A tryptophan on a helix, lying across a hydrophobic groove from an exposed β-strand edge, marks this site on the acyl-ACP thioesterase-like C-terminal domain-containing protein from Mycobacteriales. The binder is an 88-residue minibinder. All structures here are computed models, and all binding outcomes are predictions drawn from them, not measurements.

Target sequence: MRRTDIDPFEHVNNTIYWHGIVEVLGQLPAGAELTSAPHRVVLEYRSPIKYGEAVTIRSNQRDGRIRMHFVVGDDVRAAALVRKL

Starting binder: DNHLPGPPARATLDIPPPPKGKKKAAPVNLSVEVDRENYSPREARRMGINNAIIAAQAGAALARRQGNRDARRQVMRLLRRYERLAAQ

The two are predicted to dock like this:
Amino acid sequence: MRRTDIDPFEHVNNTIYWHGIVEVLGQLPAGAELTSAPHRVVLEYRSPIKYGEAVTIRSNQRDGRIRMHFVVGDDVRAAALVRKL
Amino acid sequence: DNHLPGPPARATLDIPPPPKGKKKAAPVNLSVEVDRENYSPREARRMGINNAIIAAQAGAALARRQGNRDARRQVMRLLRRYERLAAQ
């Protein structure tokens, strides 16, 4: 099998993103307020997270916004932002 | 540390509050932008569809946590639509 025959989205683990977003919102002080009001979720997808890869979620709360980076090794695979509308 | 170069794809999902009393749920809005300058049309489309799927999965989970059945239902319809597009 040639590398060019491999779909780059093969074996993508999409559940890590929504599980991670919900978990972070439950852990941060502003998270409950953000999930109980009209809100915006922005997801910046950069590259897939494959099954079996170890993911670290780095998050912060600033200016009423919660930002998250989904990191594998030193590589940011996605970023999420949650804010009120 | 949180400053990243522009992403290949960005999905924006606006979730309205749950309706009260007599209903008419406000619409959920999902929009997707993709970087067509640095990626082939095929790559950009696949990244956009995958990003929409991820955003919809997150939105459905959040709407469920809020008890917002109307928003979750709308987001699940969007999710199924994008999943069909991904299978093409």

At the start, binder residues 8–15 form a strand that pairs with target His39 to Tyr45, while a binder helix runs past target Phe9, Trp18 and Val22. Each mutant is compared with the parent, the best design so far.

## Mutant 1: M47F/Q66K

On the binder helix, Met47 rests on target Phe9 and Tyr45, and Gln66 hydrogen-bonds to target His39 and the Thr35 backbone. Predicted affinity for M47F/Q66K is improved, and this mutant becomes the parent.

Phe47 keeps the Tyr45 contact, while Lys66 bonds to target Ser36 and the Ala32 backbone. The helix also gains packing against target Ile21 and Thr35, so it may sit more snugly, though neither replacement can be credited alone.

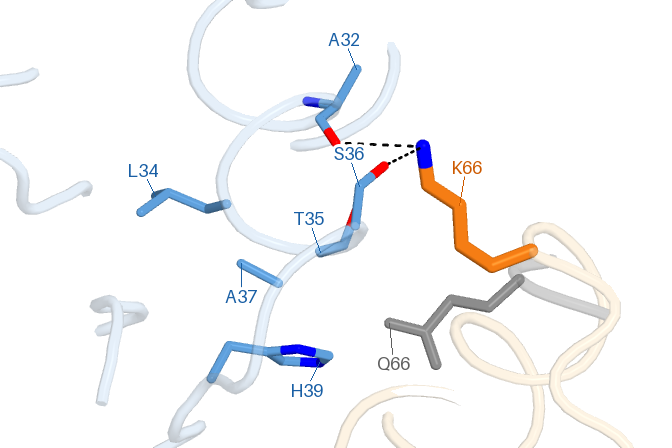
Q66K beside target Ala32, Thr35, Ser36 and His39, with the old side chain gray, the new one orange and target residues blue. Here and below, any dashes link polar atoms that lie close in one sampled model; only those that persist from model to model count as bonds in the text.

## Mutant 2: I54T/L62A

Binder Ile54 sits among target Asn14, Tyr17, Leu43 and Tyr45, and binder Leu62 covers target Val22, Leu25 and Thr35. All told, I54T/L62A is predicted to bind far more weakly, and the parent stays.

Thr54 gains a hydrogen bond to target Asn14, but Ala62 only grazes Val22 and the binder shifts. One polar bond probably cannot repay the lost hydrophobic burial.

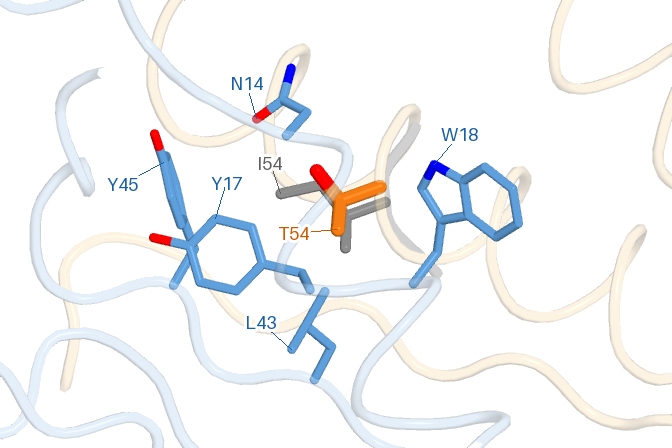
I54T among target Asn14, Tyr17, Trp18, Leu43 and Tyr45.

## Mutant 3: I15S/A61M

Ile15 ends the binder strand, pairing with and leaning on target His39, while Ala61 on the helix meets target Trp18. Where I15S/A61M is made, predicted affinity drops steeply, so neither is kept.

The mutant cannot be placed reliably. Serine may loosen the strand end, or methionine may crowd the tryptophan, but there are no contacts to check.

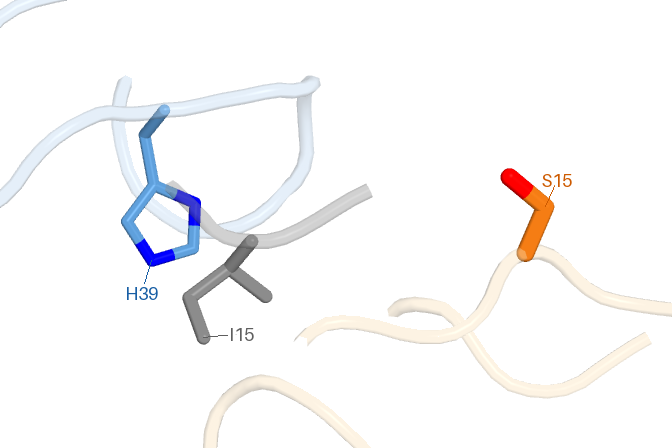
I15S near target His39, with the mutant laid onto the parent's pose.

## Mutant 4: A9G/R65F

Binder Ala9 only brushes the target strand, while binder Arg65 lies against target Val22 and bonds to its backbone. Taken on its own, this pair appears to disfavor binding strongly in the model and is dropped.

Gly9 gains a backbone bond to target Tyr45, but Phe65 finds no lasting partner, and helix packing on target Ile21 and Thr35 disappears. A looser helix and a more flexible strand could both contribute.

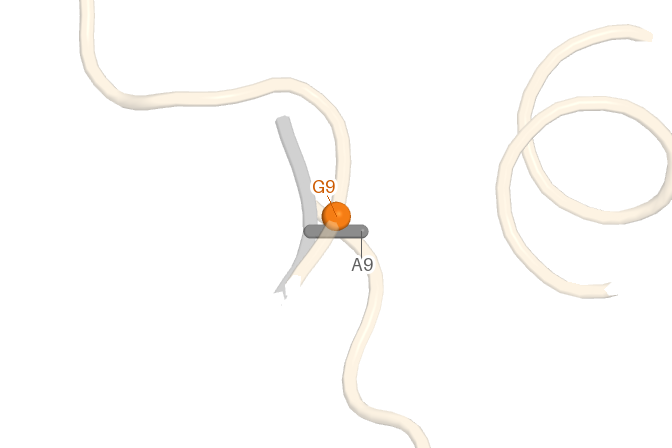
A9G, with no target residue close enough to be drawn.

## Mutant 5: R10E/D14W

On the binder strand, Arg10 forms a salt bridge with target Glu44, and Asp14 forms one with target Arg40. Predicted affinity for R10E/D14W is severely compromised, and the parent stands.

No dependable binding mode emerges. Both charge pairs are removed, and Glu10 would probably repel target Glu44.

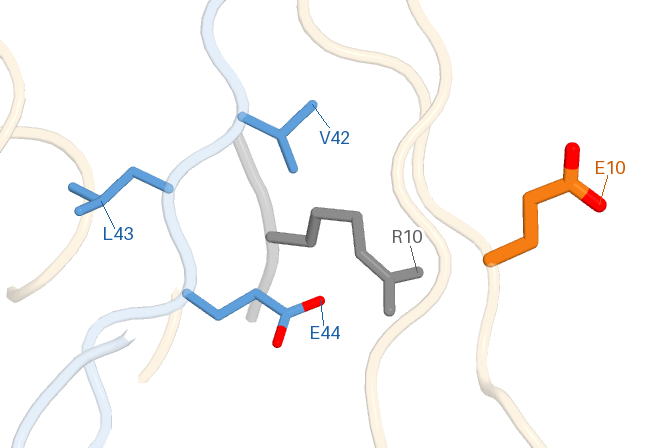
R10E near target Val42, Leu43 and Glu44, overlaid on the parent's pose.

## Mutant 6: L4I/D14P/A61R/K66E

Binder Leu4, in the N-terminal loop, touches target Val76. Binder Asp14, Ala61 and Lys66 meet target Arg40, Trp18 and Ser36, respectively. Overall, this mutant is expected to bind far more weakly and is set aside.

Its placement is too uncertain to assign blame. One suspect is Pro14, since proline lacks a backbone NH and fits poorly in a paired strand.

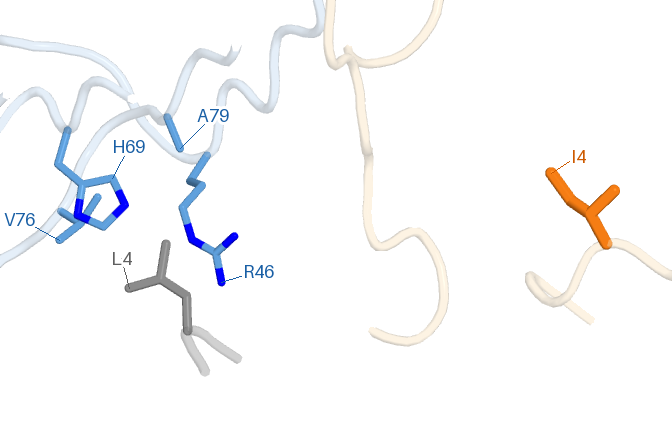
L4I near target Arg46, His69, Val76 and Ala79, overlaid on the parent's pose.

## Mutant 7: R10L/A11M/L13I/P17S

Binder Arg10 bridges to target Glu44, Ala11 and Leu13 pair with the backbones of target Leu43 and Val41, and Pro17 rests on target Pro38. With these four replacements, computed affinity falls sharply, and none is kept.

Both backbone pairings survive, but Leu10 retains only target Val42. The binder shifts and loses contacts with target Glu44 and Arg46. The missing salt bridge or the bulk of Met11 against Leu43 may be responsible.

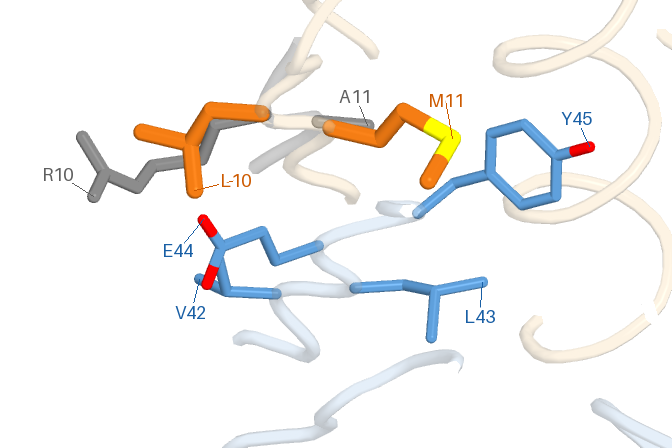
R10L/A11M along target Val42 to Tyr45.

## Mutant 8: P8G/T12V/I54L/A58L

Binder Pro8 and Thr12 touch target Arg46 and Arg40, respectively. On the helix, Ile54 spans the groove and Ala58 meets target Trp18 and Ile21. As a set, these replacements appear to disfavor modelled binding heavily, so the parent remains.

Val12 adds target Val42 and Leu58 adds Val41, but Leu54 loses Leu43 and Tyr45, Gly8 makes almost no contact, and binder Arg10 loses its salt bridge. The leucines may fit the groove poorly while glycine slackens the strand.

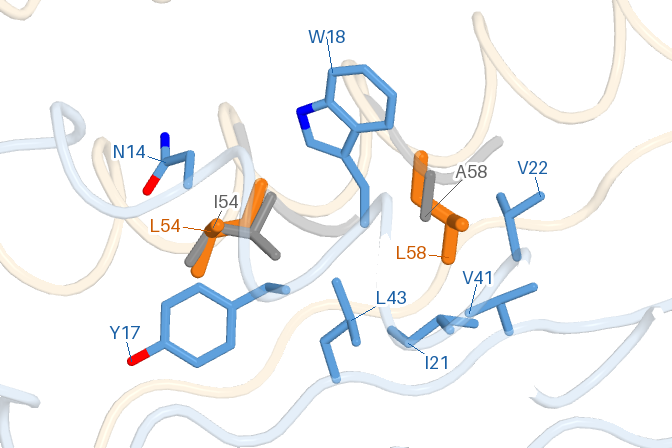
I54L/A58L among target Asn14, Tyr17, Trp18, Ile21, Val41 and Leu43.

## Mutant 9: P7V/P8I/N51T/A55L

Binder Pro7 and Pro8 lie against target Arg46, with Pro7 also on Glu44. On the helix, Asn51 bonds to the target Tyr45 backbone and Ala55 scarcely reaches target Leu43. Predicted affinity is improved, and all four replacements enter the parent.

Val7 keeps target Glu44, Ile8 makes a backbone bond to Tyr45, Thr51 meets Leu43, and Leu55 covers Val41 and Leu43. Binder Asp1 also gains salt bridges to target Arg40 and Arg83. Longer strand pairing and a fuller groove are plausible causes, though no replacement is isolated.

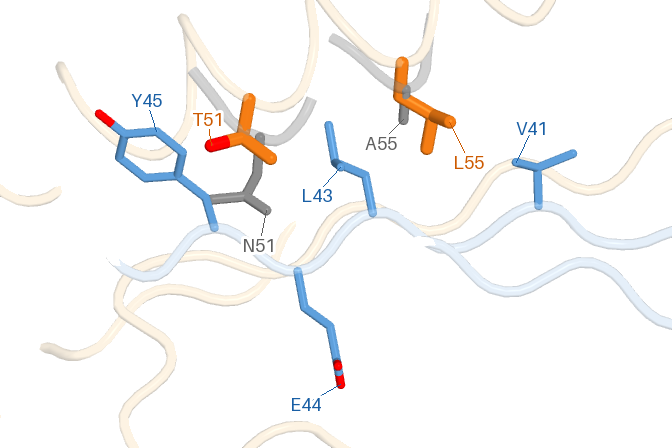
N51T/A55L facing target Val41, Leu43, Glu44 and Tyr45.

## Mutant 10: A9T/A58R

Binder Ala9 now pairs with target Tyr45, and binder Ala58 tucks against target Trp18 and Ile21. All told, A9T/A58R binds much more weakly in the prediction and is discarded.

Thr9 keeps the pairing. Arg58 bonds to target His39, but binder Leu62 loses target Val22 and Leu25. A long, charged side chain here probably props the helix away from the groove.

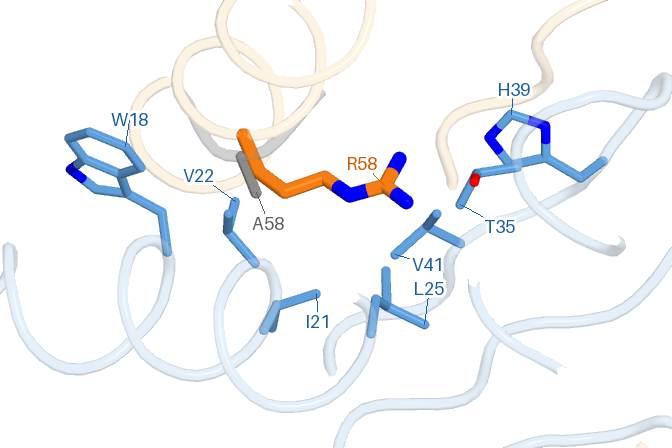
A58R among target Trp18, Ile21, Val22, Leu25 and His39.

## Mutant 11: L4R/D14I/R46F/T51Y

Binder Leu4 nestles among target Arg46, Val76, Ala78 and Ala79. Binder Asp14 and Arg46 bridge to target Arg40 and Asp7, and Thr51 touches target Leu43. Where all four are replaced, predicted affinity declines, and the parent is retained.

Arg4 makes no stable contact, Ile14 and Phe46 keep packing without the salt bridges, and Tyr51 reaches target Phe9 and Tyr45. The new packing seemingly cannot offset the released loop and lost charge pairs.

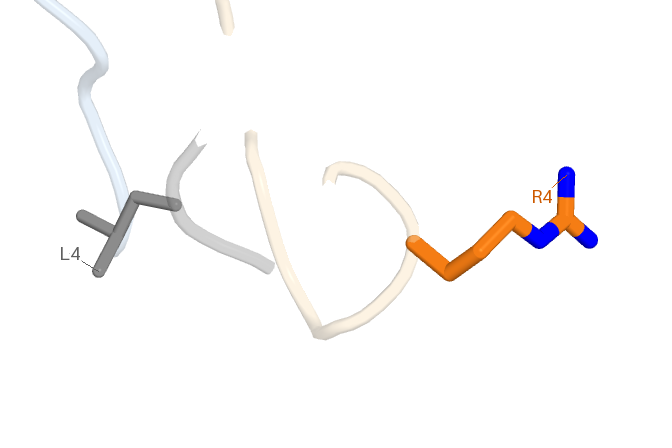
L4R with the parent laid onto the new pose and no target residue near enough to draw.

## Mutant 12: P5A/V7L/A11R/L13A

The binder's Pro5 backbone bonds to target Arg46, Val7 touches target Glu44, and Ala11 and Leu13 pair with target Leu43 and Val41. Taken together, these replacements are predicted to disfavor binding greatly and are not adopted.

The model settles on no clear arrangement. Arg11 may be too large and polar beside target Leu43, but that is conjecture.

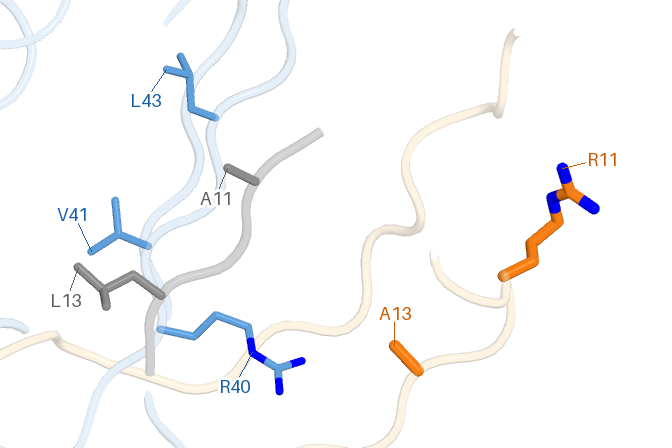
A11R/L13A near target Arg40, Val41 and Leu43, overlaid on the parent's pose.

## Mutant 13: A11M/N50S/Q57I/L62V

Binder Ala11 pairs with target Leu43, Asn50 and Gln57 hydrogen-bond to target Asn14 and Trp18, and Leu62 covers target Val22, Leu25 and Thr35. Computed affinity is badly compromised, leaving the parent in place.

Met11 keeps its pairing, but Ser50 and Ile57 lose the hydrogen bonds, and Val62 reaches only Thr35. The helix probably loses grip at several points.

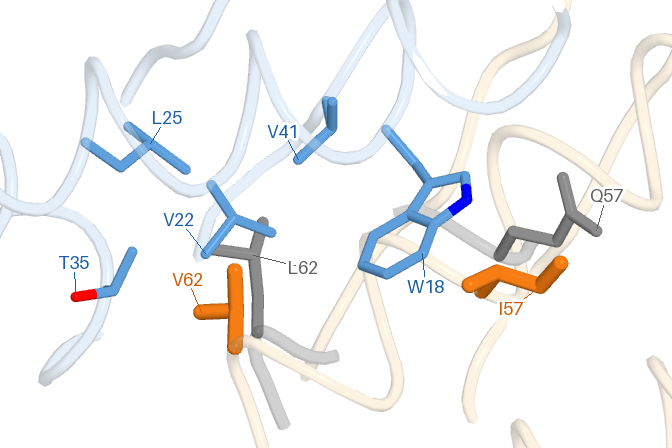
Q57I/L62V beside target Trp18, Val22, Leu25 and Thr35.

## Mutant 14: H3N/I8Q

Binder His3 skims target Glu44, and Ile8 pairs with target Tyr45 while lying against it and Arg46. On balance, H3N/I8Q is predicted to bind about as well as the parent, which stays.

Asn3 remains peripheral, and Gln8 keeps the pairing and adds a bond to the target Arg46 backbone. Binder Asp1 loses its bridges to target Arg40 and Arg83. Position 8 may depend more on its backbone than its side chain.

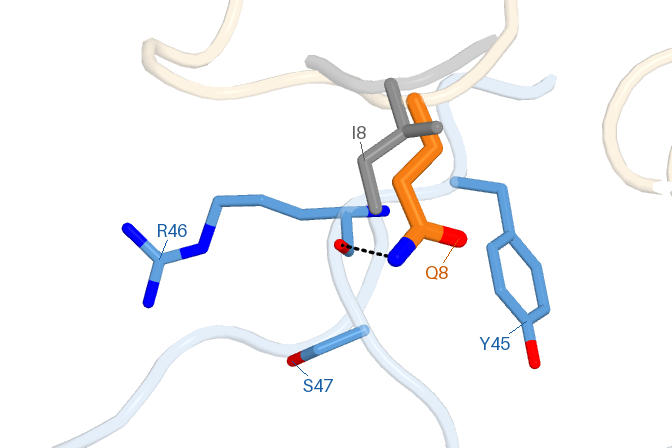
I8Q beside target Tyr45, Arg46 and Ser47.

## Mutant 15: T51S/L62I

Binder Thr51 touches target Leu43, and Leu62 lies over target Val22, Leu25 and Thr35. Where T51S/L62I is made, predicted affinity is roughly preserved, and the parent is unchanged.

Ser51 makes little contact. Ile62 holds Leu25 and Thr35, while binder Arg65 takes up Val22. Isoleucine may supply bulk that alanine and valine lack here.

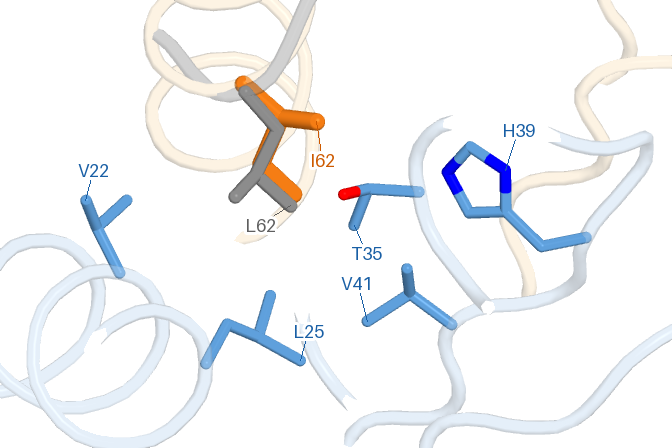
L62I among target Val22, Leu25, Thr35, His39 and Val41.

## Mutant 16: V7A/K66A

Binder Val7 rests on target Glu44, and Lys66 bonds to target Ala32 and Ser36. On its own, this pair appears about binding-neutral in the model and is not carried forward.

Both alanines make only glancing contact. These side chains at the rim therefore seem dispensable in this parent, despite the lysine's hydrogen bonds.

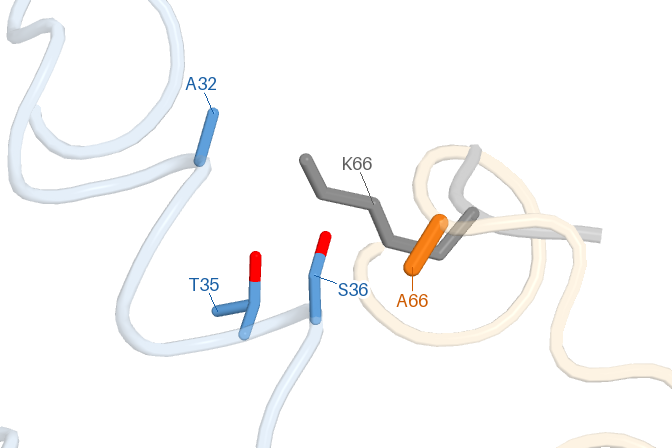
K66A beside target Ala32, Thr35 and Ser36.

## Mutant 17: N2H/I8V/D14M/P17Y

Binder Asn2 grazes target Glu44 and Arg67, while binder Ile8, Asp14 and Pro17 engage target Tyr45, Arg40 and Pro38, respectively. Predicted affinity is essentially unaltered, so the parent holds.

His2 meets target Arg67, Val8 keeps the pairing, and Met14 touches Arg40 without a salt bridge. Binder Tyr17 spreads over target Thr35 to Pro38 and bonds to the Thr35 backbone. Gains and losses may cancel.

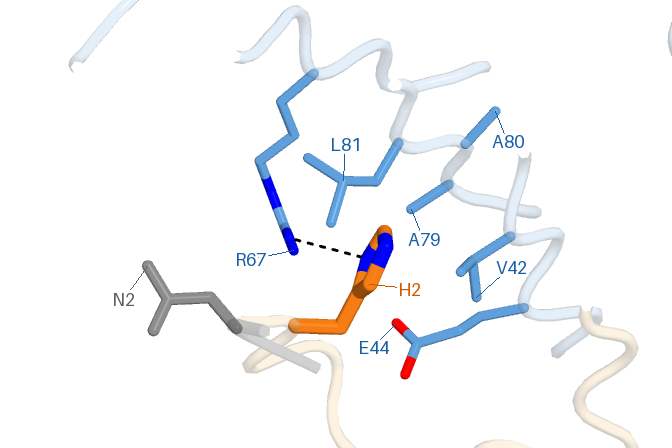
N2H near target Val42, Glu44, Arg67 and Leu81.

## Mutant 18: R10A/A11L

Binder Arg10 lies on target Val42 and bridges to Glu44, while Ala11 pairs with target Leu43. All told, R10A/A11L is expected to bind far more weakly and is rejected.

The binder moves, with Leu11 now pairing with target Ile57 and Ala10 hardly in contact. Arginine followed by a small residue may help hold the strand on its original edge.

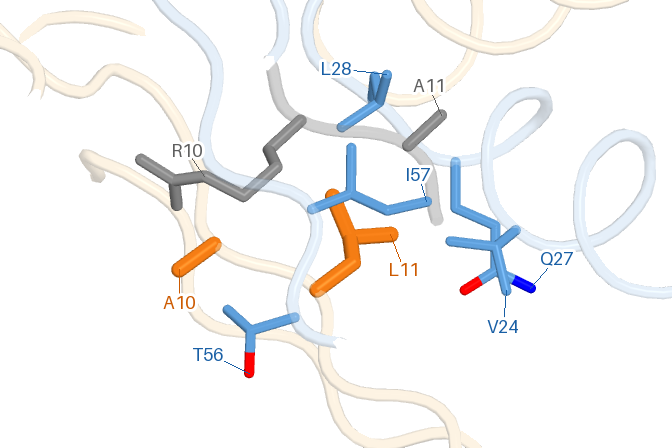
R10A/A11L near target Val24, Gln27, Leu28, Thr56 and Ile57, with the parent laid onto the new pose.

## The resulting design

Mutant 9 is the best overall. It carries P7V/P8I/M47F/N51T/A55L/Q66K and is predicted to bind far better than the start, with a confidently modelled interface.

Final binder: DNHLPGVIARATLDIPPPPKGKKKAAPVNLSVEVDRENYSPREARRFGINTAIILAQAGAALARRKGNRDARRQVMRLLRRYERLAAQ

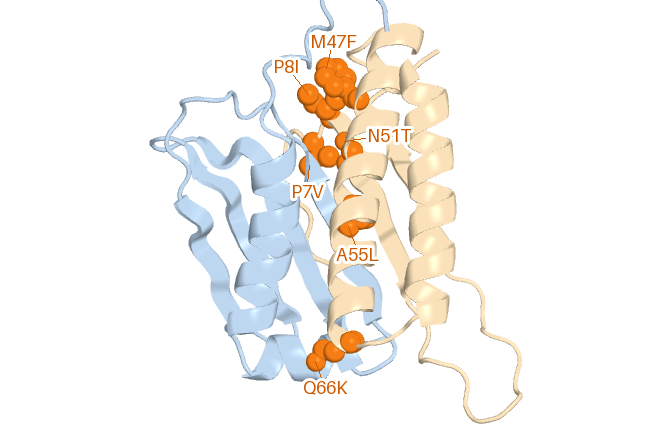
The final complex, with the target pale blue, the binder pale orange and side chains that differ from the start as orange spheres.

## What the target wants

Every mutant combines replacements, so preferences at single positions are inferences. The predictions favor a binder strand paired with target His39 to Tyr45 through positions 8, 9, 11, 13 and 15. They favor isoleucine, valine or glutamine at 8, arginine at 10 opposite target Glu44, and alanine at 11. Ahead of the strand, Leu4 suits the patch around target Val76.

On the binder helix, they favor Phe47 near target Phe9 and Tyr45, Ile54 and Leu55 in the groove, and leucine or isoleucine at 62. Alanines at 58 and 61 leave room for target Trp18, while Asn50 and Gln57 supply hydrogen bonds. Binder positions 2, 3, 7 and 66 appear more forgiving.

The predictions argue against adding glycine or proline to the strand, enlarging positions 11, 58 or 61, shrinking 54 or 62, and giving up Arg10.